# Mutating a minibinder against Acinetobacter GemA

A helical methionine offers its flexible, nonpolar side chain in the middle of this binding site, where several binder residues gather around it. The target is the Acinetobacter regulatory protein GemA, or possibly one domain of it, and the binder is a 79-residue minibinder.

Target sequence: MKKSSRNERLAAIHMGKKALNLDEDTYRDMLEHVTSKRSAKDMDMNDLLKVIQHLDQLGFSKRNFGKKPKVKLSKEALIGKIEAHLTEHKLHWNYAKGIAKQMFQKEALEFCTENELWRIVAALEYKAKRATNETRRIPGQTT

Starting design: SRRMRRLLKRHMFREMAKSDDFGEFDAEEFTLDDIERMLDDPVMGDFFEAYYKFIIKNSPDPDARELARYVLRQAAARH

Predicted complex (target, then binder):
Amino acid sequence: MKKSSRNERLAAIHMGKKALNLDEDTYRDMLEHVTSKRSAKDMDMNDLLKVIQHLDQLGFSKRNFGKKPKVKLSKEALIGKIEAHLTEHKLHWNYAKGIAKQMFQKEALEFCTENELWRIVAALEYKAKRATNETRRIPGQTT
Amino acid sequence: SRRMRRLLKRHMFREMAKSDDFGEFDAEEFTLDDIERMLDDPVMGDFFEAYYKFIIKNSPDPDARELARYVLRQAAARH
Repeated sequence: MKKSSRNERLAAIHMGKKALNLDEDTYRDMLEHVTSKRSAKDMDMNDLLKVIQHLDQLGFSKRNFGKKPKVKLSKEALIGKIEAHLTEHKLHWNYAKGIAKQMFQKEALEFCTENELWRIVAALEYKAKRATNETRRIPGQTT
Repeated sequence: SRRMRRLLKRHMFREMAKSDDFGEFDAEEFTLDDIERMLDDPVMGDFFEAYYKFIIKNSPDPDARELARYVLRQAAARH
């Protein structure tokens, strides 16, 4: 990733825009949100990388969701909780893998301990609660 | 796979030329080896695989679909 050329990063961004079917305004708004710039022409190599990473975090393959990790039986309940969260929020398994890499420097959920998986579940639940509270909806209509 | 290299360059040139954002993209410097390297990356691989599946399903251009099938076969052979 960090050794990729500018040419490769532009291709990746195009591919992400196309695969997520982003219209032009949504694409430009996303660029501005991530980099404070609305055009890839104005971006340095680090900006381009941030855009690529953001597209990946958005669940770029959300229609596919990715492959569920194969884990020992003792960890299946925790993997199931992560799966339920990803499904509810239409996120790819790469979103959870990203949290594992950030928190524990592990490239796959299969390498996480039971304790680490518990902490990933907690982080997912915390982020969901923050997002719900910030969006405030009247609870009397749905529970 | 000289034919696939030509298809890749034509496809990327035409697609990237549609937007000012990608005007500095150099299709002559973008190769099938670059795609294969990106497919091997843990993050970018899933990203690019999804893109070419999208192209097979949605692109009206038969040359783009042929290229996408080729790339996905190469990715499968590398697993």

All structures and binding effects here are computed, and none is measured.

The methionine is target M15. Binder helices 1 and 3 flank it, while the loop after helix 1 runs past target R6, N7 and L10 and reaches target R28. Each trial mutates the best design so far and is compared with it.

## Trial 1: F47Y

Binder F47, in helix 3, lies against target A12, M15, G16, L55 and F60. F47Y is predicted to be binding-neutral and is not kept. The tyrosine sits instead by target A19, L20 and G59, hydrogen bonding to the G59 backbone. The new contacts may simply offset the old ones.

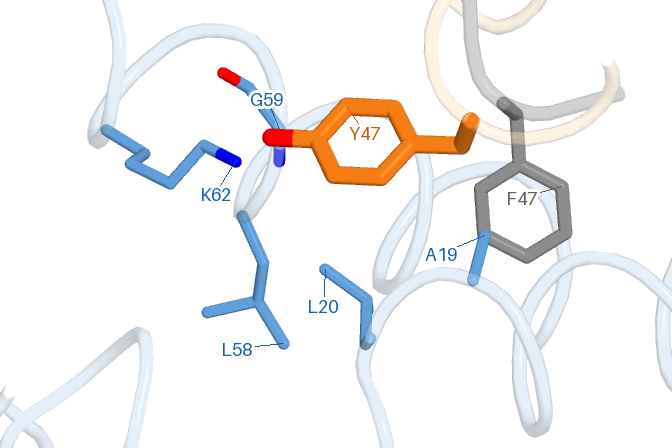
F47Y near target A19, L20 and G59, with the old binder laid onto the new pose, the old side chain gray, the new one orange and target residues blue. These views use one predicted model apiece and draw its polar contacts as dashes; only those that persist from model to model count as bonds in the text.

## Trial 2: E15S

Binder E15, in helix 1, touches target H14 and forms a salt bridge with target K18. Introducing E15S is expected to leave binding intact, and the starting design stays. Serine gives up the bridge but hydrogen bonds to H14, plausibly an even exchange.

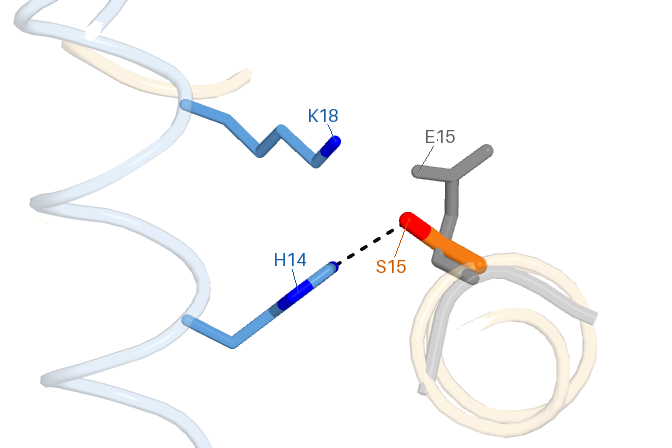
E15S beside target H14 and K18.

## Trial 3: F47I

Isoleucine replaces the binder ring that spans target A12, M15, G16, L55 and F60. The F47I substitution greatly enhances predicted affinity and is carried forward. I47 keeps hold of only target M15 and F60. A compact, branched side chain may fit this nonpolar patch more comfortably, though the contacts alone do not explain so large a gain.

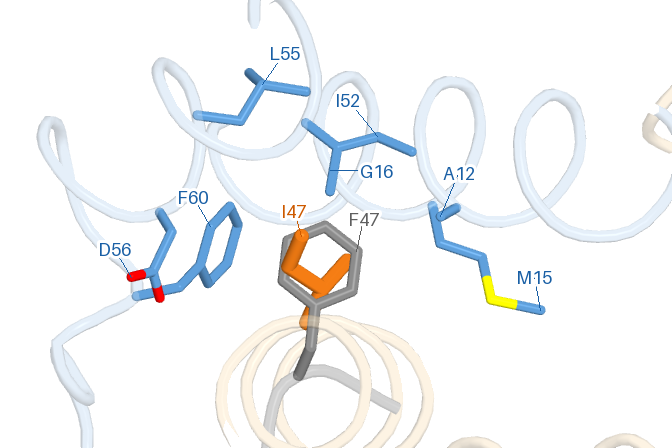
F47I among target A12, M15, L55 and F60.

## Trial 4: I55V

Binder I55, in helix 3, has no lasting contact with the target. Introducing I55V leaves computed affinity about unchanged, so isoleucine stays. Valine makes no steady contact either, which probably explains the indifference.

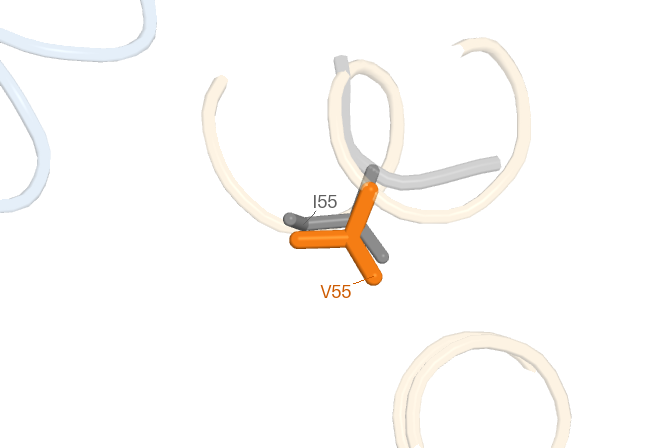
I55V, with no target residue near enough to draw.

## Trial 5: F48T and I56L

In binder helix 3, F48 rests on target A12 and M15, while I56 has no steady target partner. Together, F48T and I56L are a predicted gain for binding, and both join F47I in the best design so far. T48 still touches target M15, L56 stays off the interface, and binder M12 and F25 pick up target A11 and L10, respectively. Removing a bulky ring may let neighbours settle, but neither mutation is tested alone.

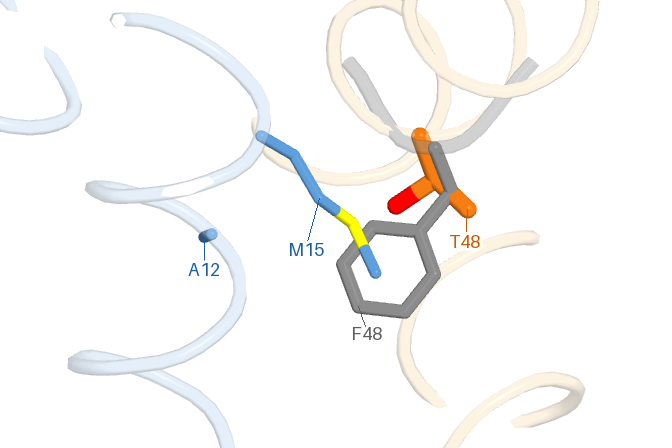
F48T beside target A12 and M15.

## Trial 6: F22V and F25L

In the binder loop, F22 covers target L10, I13 and H14, and F25 meets target N7 and L10. Introducing F22V and F25L is expected to lower binding, and the pair is dropped. V22 no longer reaches I13, L25 loses L10, and the backbone hydrogen bond from binder D26 to target N7 disappears. The loop appears less well seated, though this trial cannot apportion the loss.

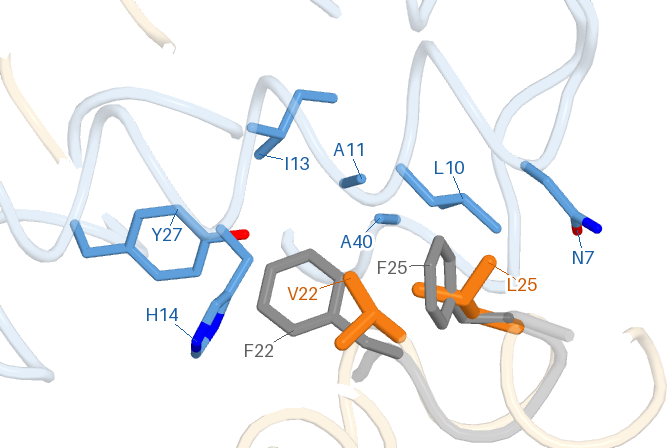
F22V and F25L near target N7, L10, I13 and H14.

## Trial 7: F22N

Binder F22 now changes alone, trading its ring on target L10, I13 and H14 for a polar amide. The F22N substitution is neutral for modelled affinity and is not kept. Asparagine only grazes L10, suggesting that the ring contributes less than its contacts imply.

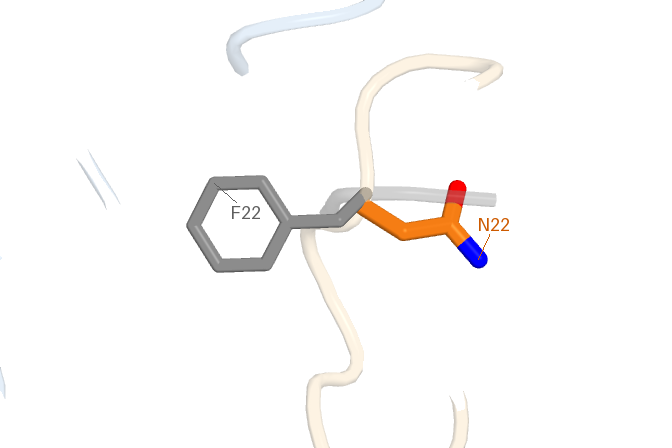
F22N, with the old binder laid onto the new pose and no target residue near enough to draw.

## Trial 8: F22G

Glycine removes the same binder side chain from target L10, I13 and H14 altogether. Introducing F22G leaves predicted affinity essentially unchanged, and F22 remains. G22 has no steady target contact, so the ring seems dispensable. This makes F25L the likelier source of the loss in trial 6, without proving it.

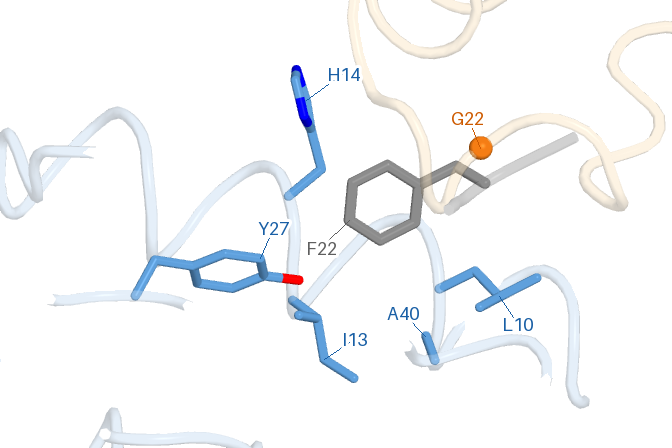
F22G near target L10, I13 and H14.

## Trial 9: E15D and D20N

In the best design so far, binder E15 hydrogen bonds to target H14, and binder loop residue D20 pairs with target R28. E15D with D20N is computed to be binding-neutral, and neither is kept. D15 retains the hydrogen bond and adds a salt bridge to target K18, while N20 loses R28 and just brushes target K41. The effects may cancel, or both may be small.

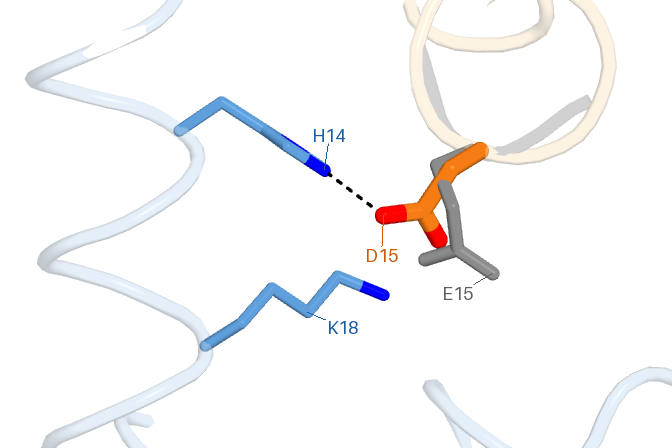
E15D beside target H14 and K18, with the old binder laid onto the new pose.

## Trial 10: E24D

Binder loop residue E24 forms a salt bridge with target R6. Introducing E24D is predicted to leave binding intact, and glutamate stays. The shorter aspartate still makes the bridge, so either acid appears to serve.

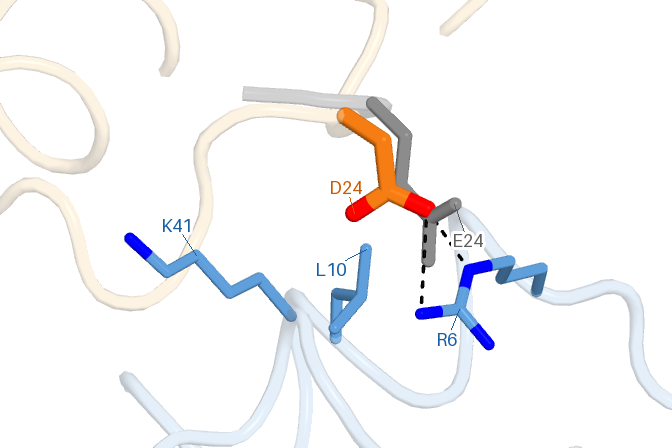
E24D near target R6, L10 and K41.

## Trial 11: F22W and R37Y

Binder F22 lies on target L10, I13 and H14, and binder R37, in helix 2, forms a salt bridge with target E8. The double substitution is neutral for predicted affinity and is set aside. W22 touches only H14. Y37 lies along target K2, S4 and E8 and hydrogen bonds to the K2 and S4 backbone, perhaps making up for the lost bridge.

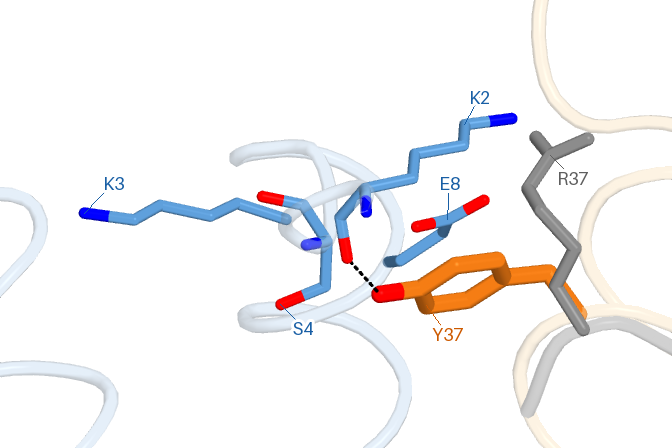
R37Y beside target K2, K3, S4 and E8.

## Trial 12: F25H and I47R

Binder F25 contacts target N7 and L10, while binder I47 now sits among target M15, D56 and F60. Introducing F25H and I47R sharply decreases modelled affinity, and both are dropped. The binder shifts position, and H25 has no steady contact. R47 bridges to target D56 and keeps F60 but leaves M15, as does binder M12. Losing nonpolar contact in separate regions is a likely cause, though each mutation's share is unknown.

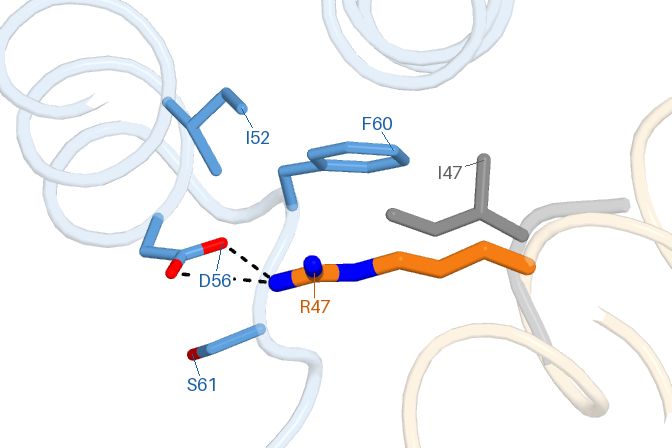
I47R near target I52, D56 and F60, with the old binder laid onto the new pose.

## Trial 13: D34L and R37P

In binder helix 2, D34 sits against the like-charged target E8, with which binder R37 forms its salt bridge. D34L with R37P is a predicted loss for binding and is not kept. L34 still touches E8, P37 hardly reaches it, and binder E24 loses its bridge to target R6. Proline lacks the backbone NH that a helix uses, so it may distort helix 2 and outweigh any relief of charge repulsion. D34L could also contribute.

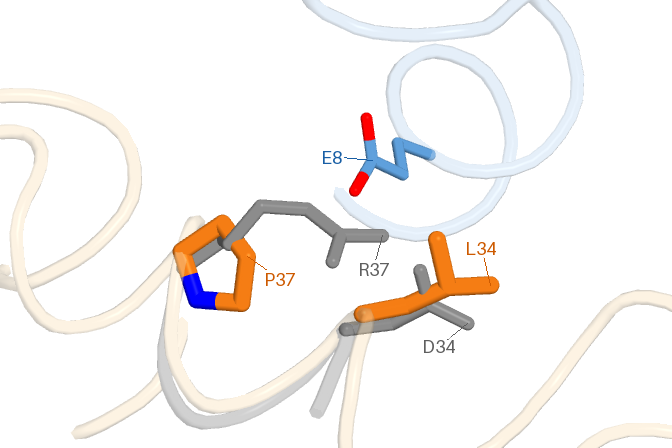
D34L and R37P beside target E8.

## Trial 14: D20E

This mutation lengthens binder D20, the loop acid paired with target R28. Introducing D20E is expected to leave binding much as it is, so D20 stays. Glutamate loses the bridge and only skims target K41. As with D20N, the result suggests that this pairing matters little.

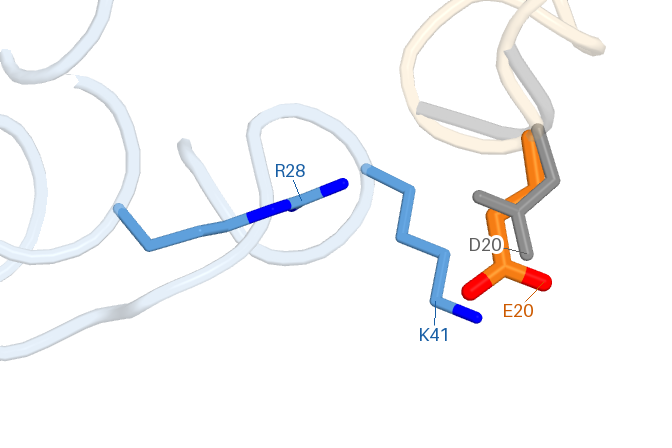
D20E near target R28 and K41.

## Trial 15: D26L

Binder loop residue D26 hydrogen bonds through its backbone to target N7. The D26L substitution greatly reduces predicted affinity and is discarded. The variant cannot be placed reliably on the target, so its contacts are unknown. Aspartate often stabilizes turns, and here it may shape the loop that presents the backbone to N7.

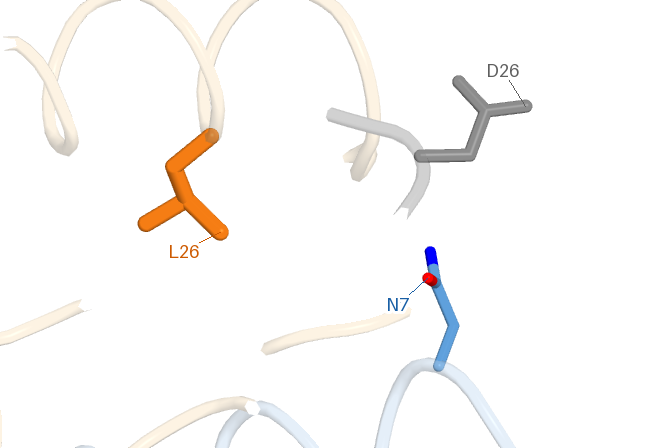
D26L near target N7, with the variant laid onto the earlier design's pose.

## Trial 16: E24D and I47A

Binder E24 pairs with target R6, and binder I47 touches target M15, D56 and F60. Introducing E24D and I47A decreases computed affinity, and neither is kept. D24 preserves the salt bridge, but A47 reaches only F60. Since E24D alone is neutral in trial 10, the loss points to alanine, which is probably too small to fill the space beside target M15.

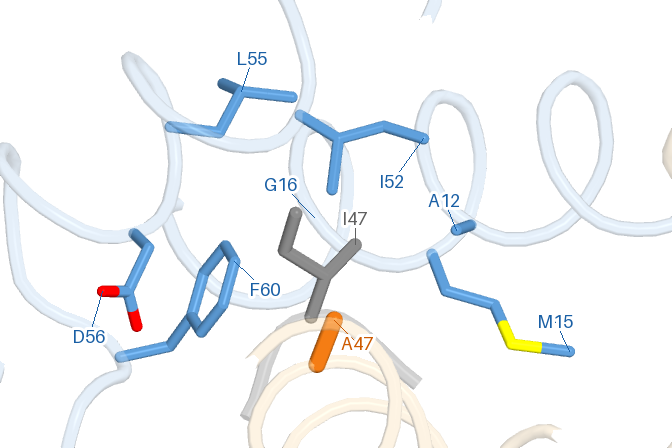
I47A among target M15, D56 and F60.

## Trial 17: D46R

Binder D46, in helix 3, holds its negative charge close to target D56. D46R is a predicted gain for binding and joins the best design so far. Arginine forms a salt bridge with D56 and leans on target F60. Turning repulsion into attraction is the likely reason. Unlike arginine at position 47, it reaches D56 while leaving the binder's isoleucine on target M15.

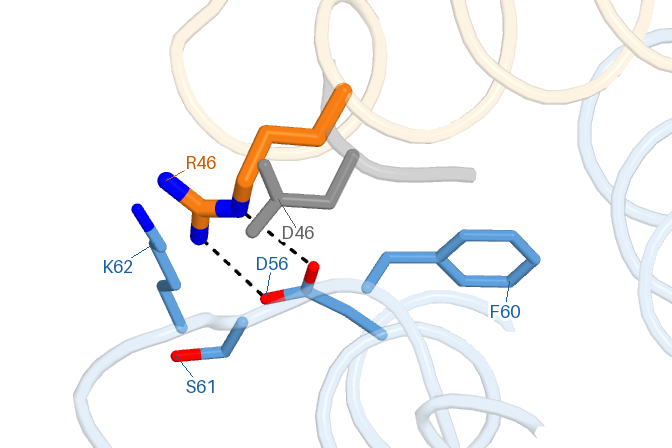
D46R beside target D56 and F60.

## Trial 18: R37F

Phenylalanine replaces binder R37, the salt-bridge partner of target E8. The R37F substitution is neutral for predicted affinity, and arginine stays. The ring lies along target K2, S4 and E8, much as tyrosine does. The bridge thus seems replaceable, and its loss alone is unlikely to explain trial 13.

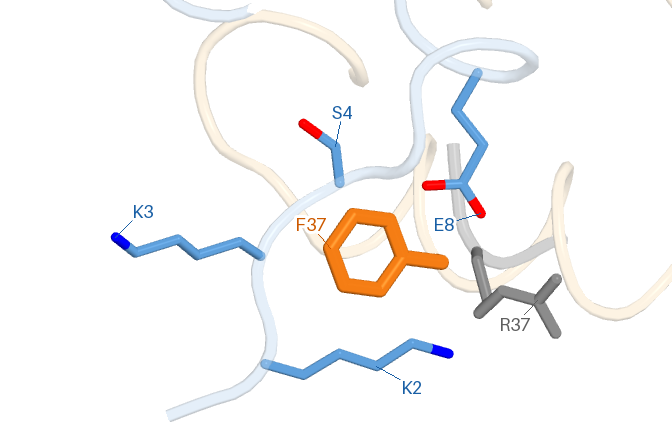
R37F beside target K2, K3, S4 and E8.

## What this target wants from a binder

The best design overall comes from trial 17 and carries D46R, F47I, F48T and I56L. Its predicted binding is far better than that of the starting design, and its interface is modelled with confidence.

Final design: SRRMRRLLKRHMFREMAKSDDFGEFDAEEFTLDDIERMLDDPVMGRITEAYYKFILKNSPDPDARELARYVLRQAAARH

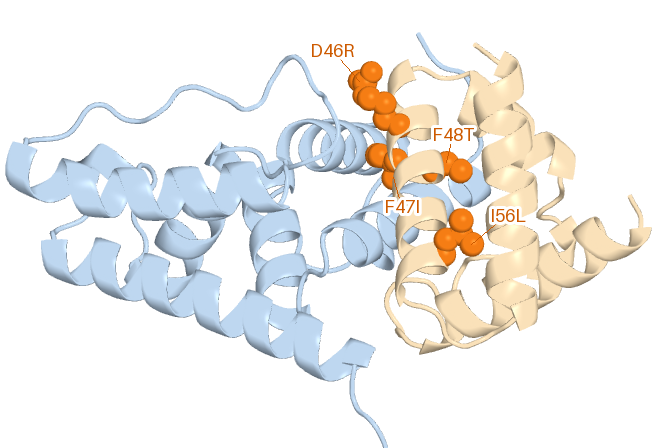
The final complex, with the target pale blue, the binder pale orange and side chains that differ from the start as orange spheres.

The predictions favor a medium-sized, nonpolar side chain at binder position 47, between target M15 and F60. Isoleucine does best among those tried: aromatic rings appear too bulky and alanine too small. Next door, position 46 favors arginine over an acid, opposite target D56. Threonine at 48 and leucine at 56 are favored as a pair. Binder M12, M38, Y51 and Y52 complete the cover over target M15, though no trial tests them.

In the binder loop, the predictions favor keeping D26 and probably F25, by target N7 and L10. Either acid works at position 24, facing target R6. Binder D21, also untested, ties the loop to target Y27, R28 and A40. Binder positions 15, 20, 22 and 55 tolerate change without a predicted gain, and position 37 accepts arginine or an aromatic ring.

The clearest thing to avoid is leucine at binder position 26. On the less direct evidence of paired mutations, the predictions also disfavor alanine or arginine at 47, leucine or histidine at 25, and proline at 37 together with leucine at 34.